Scientist: The target is an ImmA/IrrE family metallo-endopeptidase from Ligilactobacillus, possibly just one domain of it: MYDQRIQDLVDNLGVKIKYSSEIEADGTYIASLNWIIINSNLREMDQYEVLLHELGHACQHRDCFELYNTTLNNHLKCEYEADTFMIEELVEKYMSVNNIDIEQINYVNFIVDNDLSTSYIPMLQKILQSKIKRKGMYA

The starting design is a 68-residue minibinder: SNYRPKSAQDLVNFGKFVIREASGSEVKDPQLAEELSENLKIVAEESLKDAAKGKAALDRIIEILAAQ

In silico complex, binder last:
């Protein structure tokens, strides 16, 4: 299901990944237990993308997540950050699997190939632009 | 994340899942074990009438398990 880099991250975080066919959400992260729960009724690609989203929470939001996440504004910020983490990981995998550089990514093909909602296009474009700028700074 | 159940039944199912997945963790304090059982009853029996009460009971279940 996931590559060595993701497995190493899971191991370093000490997060436990669990699957349930009985929850109605796509997935959730329970910070106090350090559990990620994924809905096993989802297609495998969707389960993987949910895993990356929840790993975003585990990496970035663990310590104060449940208290901080109680207001609508803080919840939306946490979800945006978890989605950013997911898209960044998908970009890295896409480049590796296809053996291409950041400039070669067509954002429409990326969305289609990963079966993502078009609502992710603005976030994806920002990530791609940022990565291209950083590469130009180091080239 | 705070799990946001989509229905009272979803809340019940989530609570049962959490308990089942924590079954390898033994709650040795008899008072906490009784409290765990009591809160599961609240999730199962009260969530339809009072979603906030059901959610609070679920949060207490998770808190007890996290302390183990």
């Amino acid at each position: 299901m996931y590559d060595q880099r993701i497995q190493d991250l899971v191991d370093n975080l000490g997060v436990k990944i669990k699957y349930s066919s009985e929850i109605e959400a796509d997935g959730t992260y329970i910070a106090s237990l350090n559990w990620i729960i994924i809905n096993s009724n989802l297609r495998e690609m969707d389960q993987y993308e949910v895993l990356l989203h929840e790993l975003g929470h585990a990496c970035q939001h663990r310590d104060c997540f449940e208290l901080y996440n109680t207001t609508l504004n803080n919840h939306l910020k946490c979800e945006y950050e978890a989605d950013t983490f997911m898209i960044e990981e998908l970009v890295e995998k896409y480049m590796s699997v296809n053996n291409i550089d950041i400039e070669q990514i067509n954002y429409v093909n990326f969305i289609v190939d990963n079966d993502l909602s078009t609502s992710y296009i603005p976030m994806l474009q920002k990530i791609l632009q940022s990565k291209i700028k950083r590469k130009g700074m180091y080239a | 994340s705070n799990y946001r159940p989509k229905s009272a039944q979803d809340l019940v199912n989530f609570g049962k899942f959490v308990i089942r997945e924590a079954s390898g963790s033994e709650v040795k304090d008899p008072q906490l074990a009784e409290e765990l059982s009591e809160n599961l009853k609240i999730v199962a029996e009260e969530s339809l009438k009072d979603a906030a009460k059901g959610k609070a009971a679920l949060d207490r279940i998770i808190e007890i398990l996290a302390a183990q």

How does it sit?

Colleague: Helix 1 does much of the packing. Binder F14 lies against target T28, I30 and I37, F17 against K18, Y19, S20 and I37, and E21 forms a salt bridge with target K18. The binder's S1 pairs backbones with target Y29, while I62 in helix 3 meets target I30 and L33. All structures and binding effects here come from evaluating modelled interfaces, not from measurement.

Scientist: Binder A22, in helix 1, rests on target W35. Is A22->G a good or bad idea?

Colleague: Good: predicted affinity rises, and this candidate becomes the reference, our best so far. Glycine only grazes W35, and S1 loses its pairing with target Y29. Removing the methyl may ease crowding, though the contacts show no clear gain.

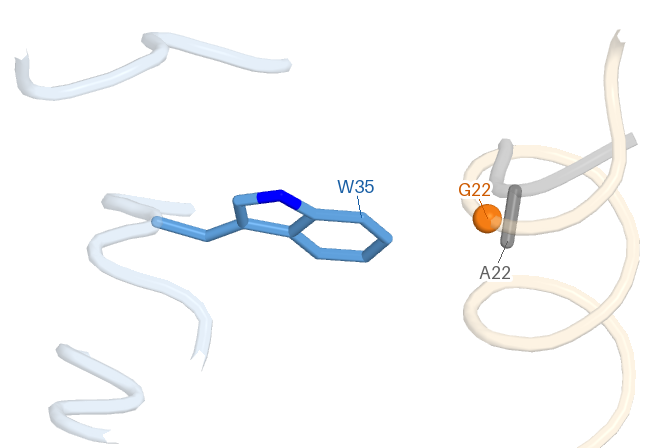
A22->G beside target W35, with the old side chain gray, the new one orange and target residues blue. Throughout, dashed lines are the polar contacts of just the one model drawn; only those that persist from model to model count as bonds in the text.

Scientist: Binder D59, in helix 3, has no steady target contact. Is D59->A likely to hurt?

Colleague: No, predicted binding stays about the same. Alanine makes no steady contact either, and the change is not kept.

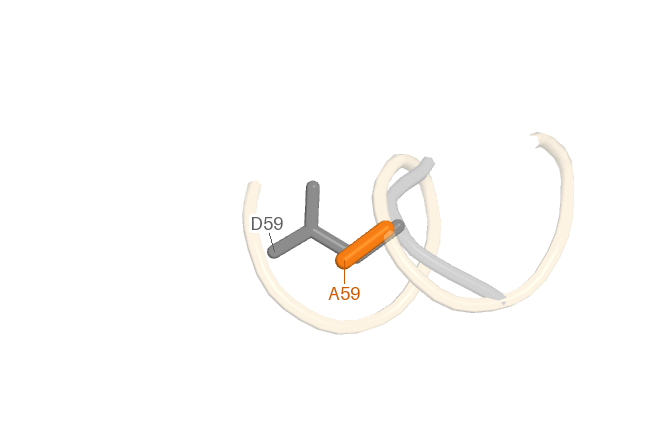
D59->A, with no target residue close enough to draw.

Scientist: Imagine V12->I + A51->M + D59->A, in helices 1 and 3, where none of the old residues steadily touches the target. How would affinity compare?

Colleague: It is predicted to be higher, so all three are carried forward. The new residues also lack steady contacts, but binder S1 regains its pairing with target Y29 and adds backbone hydrogen bonds to T28 and E54. Altered packing within the binder may be responsible, though no single change can take the credit.

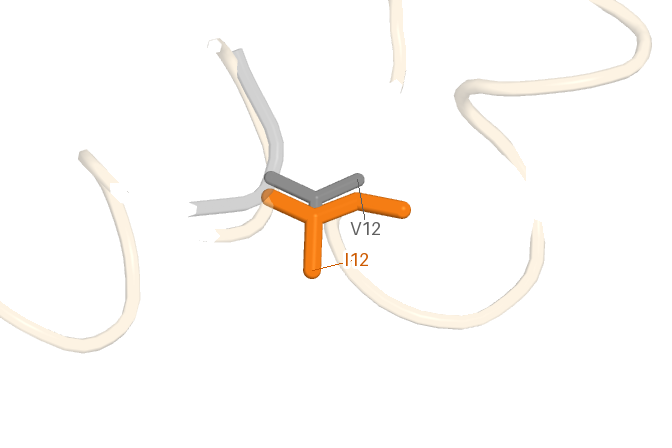
V12->I, with no target residue near enough to show.

Scientist: Binder L40, in helix 2, makes no steady target contact. Good idea to try L40->E?

Colleague: Neither good nor bad: modelled binding holds steady. Glutamate stays off the interface too, and we keep leucine.

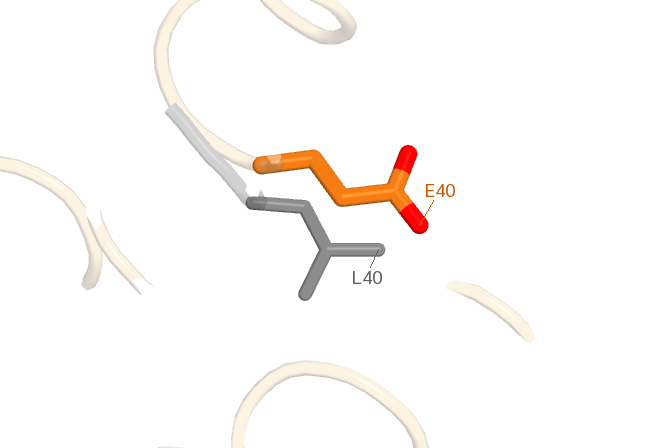
L40->E, with no target residue within drawing range.

Scientist: Binder L48, also in helix 2, has no lasting target contact either. Would L48->P harm the interaction?

Colleague: No, it is predicted to help, giving a new reference. Proline stays clear of the target, but binder N2 gains hydrogen bonds to target H75 and the E66 backbone, and Y3 pairs backbones with target L67. Contacts with target T28 are lost. Proline often bends or ends a helix, so it may adjust how the binder sits.

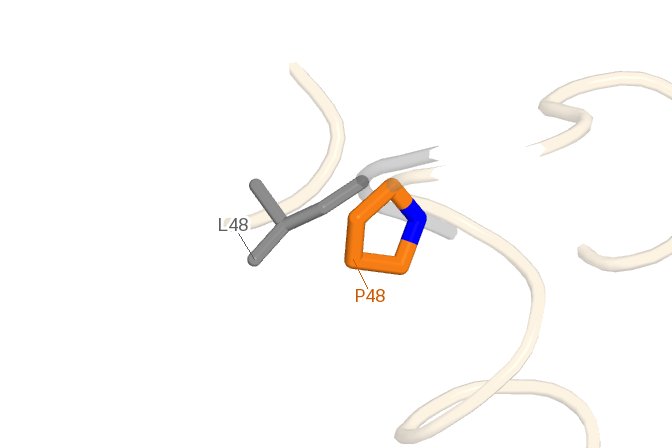
L48->P, with no target residue nearby to draw.

Scientist: Binder E21 packs against target K18 and W35 and forms that salt bridge. How would a version with E21->S compare?

Colleague: Its predicted affinity is far lower. Serine still touches both residues, but the salt bridge disappears, as do binder N2's hydrogen bonds. A short, neutral side chain probably cannot replace a carboxylate reaching toward lysine.

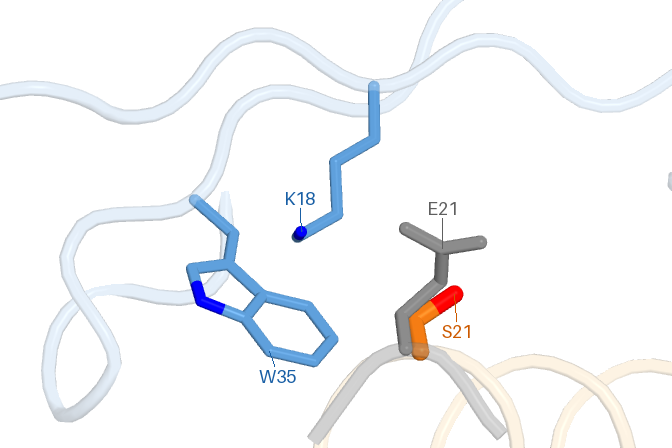
E21->S with target K18 and W35.

Scientist: Binder K6, in the N-terminal loop, lies against target E24. What about K6->E, good or bad?

Colleague: Neither; predicted binding is about level, so lysine stays. Glutamate still packs on E24, although binder D10 loses its hydrogen bond to that residue's backbone. Charge seems to matter little at position 6.

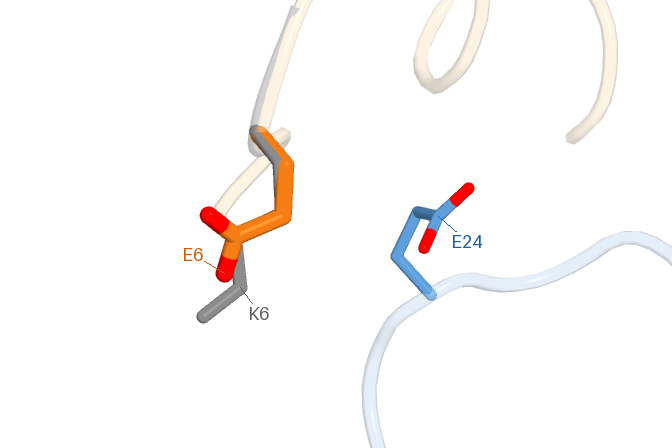
K6->E next to target E24.

Scientist: Binder F14 now covers target I23, I30 and I37. Is F14->I likely to hurt?

Colleague: Yes, the predicted loss is large. Isoleucine merely brushes I23, and N-terminal hydrogen bonds are lost too. Being hydrophobic is apparently not enough: this patch seems to need the ring's reach and breadth.

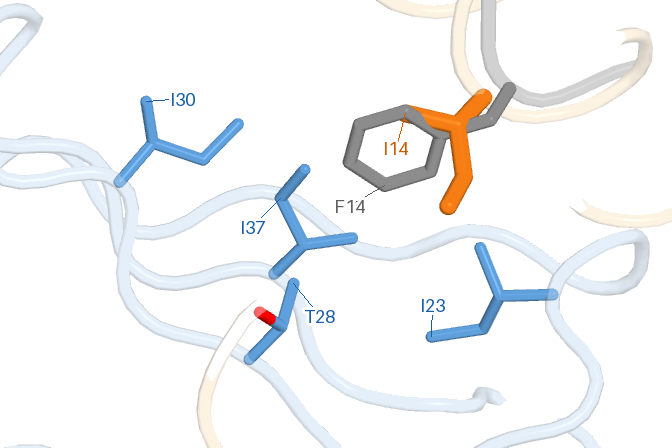
F14->I among target I23, T28, I30 and I37.

Scientist: Picture R4->K + L11->V + A59->D. Binder R4 in the loop and L11 in helix 1 lack steady contacts, while A59 grazes target L67 and Y68. Where does affinity land?

Colleague: Below the reference, by prediction. None of the new residues holds a contact, and binder S1 loses its bonds to target Y29, E54 and E79. The blame cannot be assigned, especially since alanine and aspartate at 59 were comparable earlier.

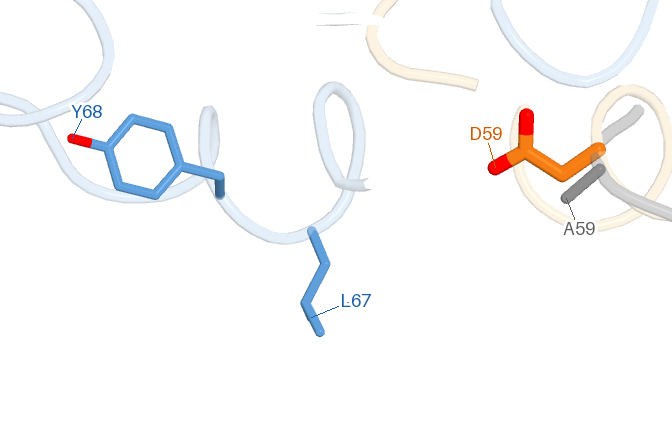
A59->D near target L67 and Y68.

Scientist: Binder S1 bonds to target Y29, E54 and E79, N13 in helix 1 skims target E22, and F17 spans target K18, Y19, S20 and I37. Is S1->E + N13->Q + F17->Y a good idea?

Colleague: A bad one: modelled binding drops sharply. Binder E1 only grazes target E66, Q13 still skims E22, and Y17 keeps just S20 and I37. Target E54 and E79 might repel the new glutamate, but these changes cannot be separated.

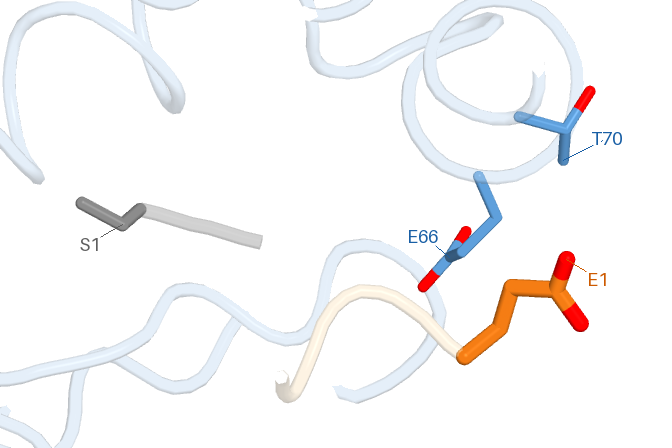
S1->E with target E66 and T70, the old binder laid onto the new pose.

Scientist: Binder K55, in helix 3, now packs against target Y68 and makes a backbone hydrogen bond with it. Would K55->F weaken things?

Colleague: Yes, greatly, in the predictions. No reliable bound arrangement emerges, so there are no new contacts to interpret. A rigid ring may not fit where the slender lysine does.

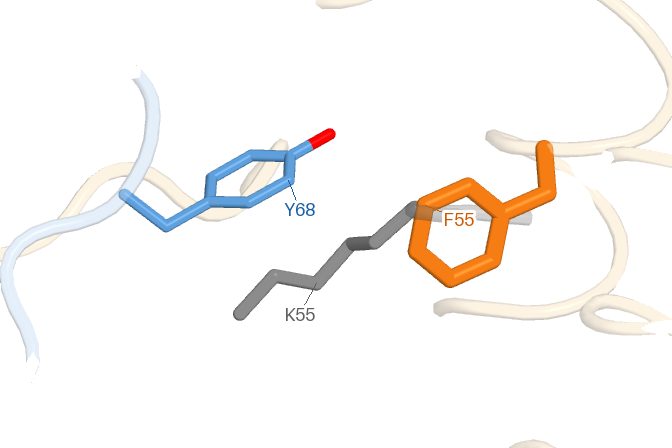
K55->F near target Y68, the variant laid onto the earlier design's pose.

Scientist: Suppose only S1->Y is changed, at the serine bonded to target Y29, E54 and E79. How does that compare?

Colleague: Predicted affinity is comparable, and serine stays. Tyrosine keeps the backbone bonds to Y29 and E54, trading the E79 hydrogen bond for packing on target G27, H53 and E79. Backbone placement may matter more here than side-chain size.

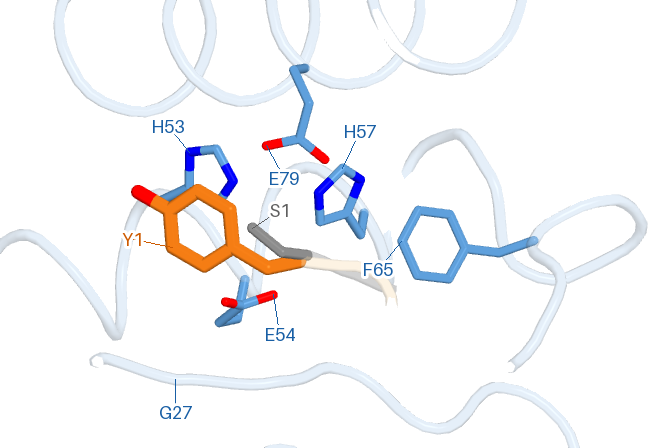
S1->Y with target G27, H53, E54, H57, F65 and E79.

Scientist: Binder A59 lightly touches target L67 and Y68. Good or bad to make A59->V?

Colleague: Neither, as computed binding hardly moves. Valine packs against Y68, and binder Y3 and L58 pick up target L67, but the extra contact brings no clear benefit. Alanine remains.

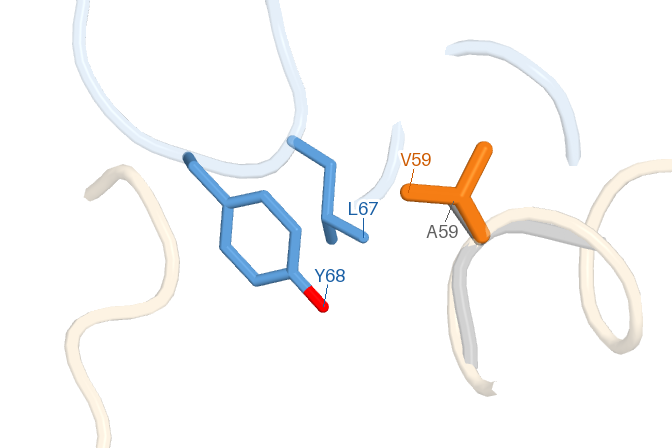
A59->V beside target L67 and Y68.

Scientist: Binder I62 sits against target I30, L33 and L67. Is I62->L likely to cost anything?

Colleague: Yes, it is expected to weaken binding. Leucine keeps L33 and L67 but loses I30, and binder N2 lets go of target H75. The two side chains are similar in size, so the position of the branch probably matters.

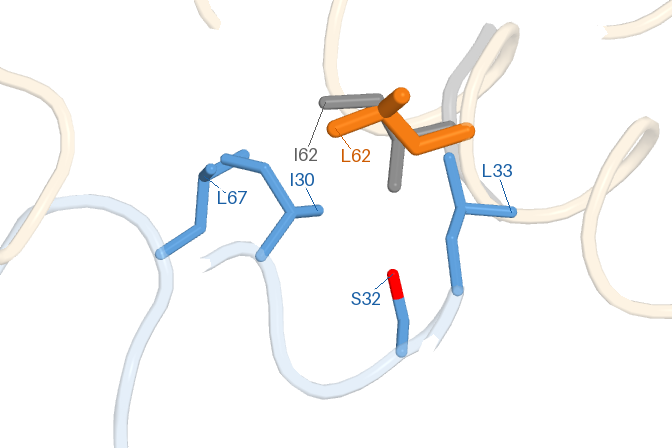
I62->L with target I30, S32, L33 and L67.

Scientist: Imagine K55->Y, replacing the lysine that packs and hydrogen-bonds with target Y68. What happens to affinity?

Colleague: It is predicted to be far lower, again without a dependable pose. As with phenylalanine, the ring may be hard to accommodate, and a hydroxyl offers no apparent rescue.

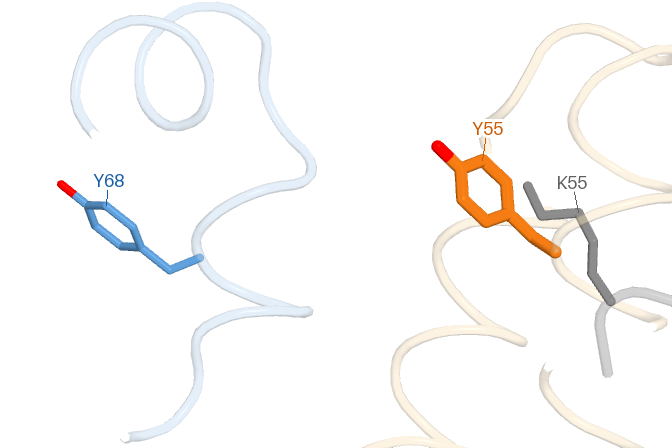
K55->Y near target Y68.

Scientist: Binder F17 lies across target K18, Y19, S20 and I37. Is F17->W a good move?

Colleague: No, predicted binding falls steeply. Tryptophan adds target E22 and W35 and a hydrogen bond to S20, but loses Y19. Binder V18 also leaves target W35, and D10 loses its bond to target E24. The larger ring may gain contacts by displacing its neighbours.

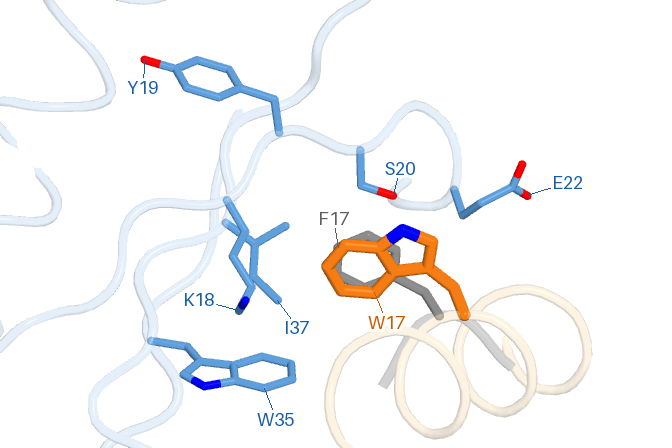
F17->W with target K18, Y19, S20, E22, W35 and I37.

Scientist: Would K55->R, again at the binder's contact with target Y68, hurt the interaction?

Colleague: Yes, the predicted damage is large. Arginine holds no steady contact, binder N2 loses target F65, E66 and N69, and Y3 moves toward target I23, E24 and A25. Positive charge alone is not enough. Together with the aromatic candidates, this suggests little tolerance for a bulkier side chain.

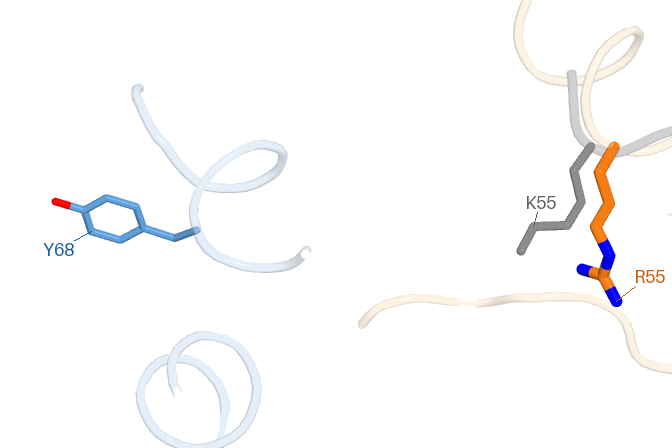
K55->R near target Y68.

Scientist: Binder L58, in helix 3, just brushes target Y68. How would a candidate with L58->I compare?

Colleague: Its modelled affinity is much lower. Isoleucine has no steady contact, and binder N2 loses target E66, N69 and H75. So light a touch on Y68 hardly explains the drop; branching close to the backbone may disturb the helix's packing.

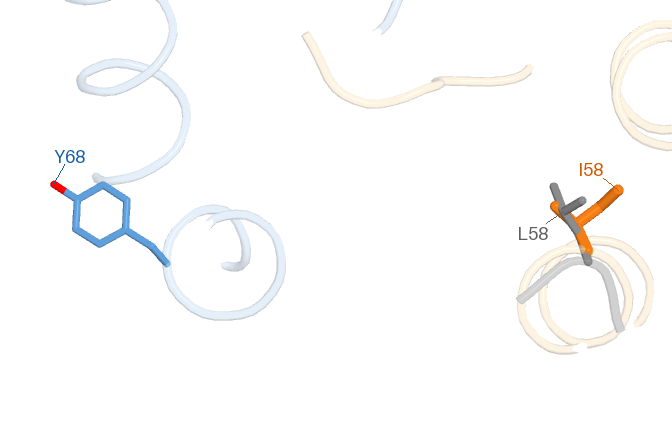
L58->I near target Y68.

Scientist: Which design comes out best overall?

Colleague: The one carrying V12->I + A22->G + L48->P + A51->M + D59->A. It has a confidently modelled interface and is predicted to bind far better than the start, although none of those five residues makes a substantial target contact.

Its sequence is: SNYRPKSAQDLINFGKFVIREGSGSEVKDPQLAEELSENLKIVAEESPKDMAKGKAALARIIEILAAQ

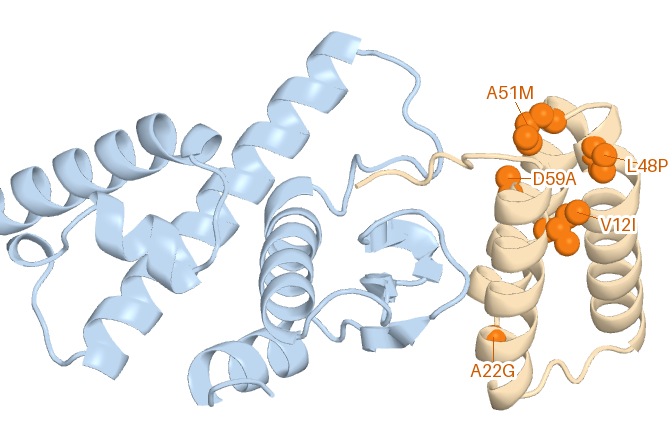
The final complex, with the target pale blue, the binder pale orange and side chains that differ from the start as orange spheres.

Scientist: So what does this target want from a binder?

Colleague: In helix 1, the predictions favor phenylalanine at 14 for target I23, I30 and I37, phenylalanine at 17 across target K18 to S20, glutamate at 21 for target K18, and glycine at 22 beside target W35. In helix 3, they favor lysine at 55 against target Y68, leucine at 58, and isoleucine at 62 against target I30, L33 and L67.

They also favor an N-terminal loop that pairs backbones with target Y29 and L67, with N2 bonded to target E66 and H75. Changes elsewhere, such as proline at 48, seem to influence that arrangement. Positions 1, 6, 40 and 59 tolerate the single substitutions tried.

The predictions argue against removing the charge at 21, shrinking 14, putting tryptophan at 17, placing aromatics or arginine at 55, and interchanging leucine and isoleucine at 58 or 62. Extra contacts alone are no guarantee of better predicted binding.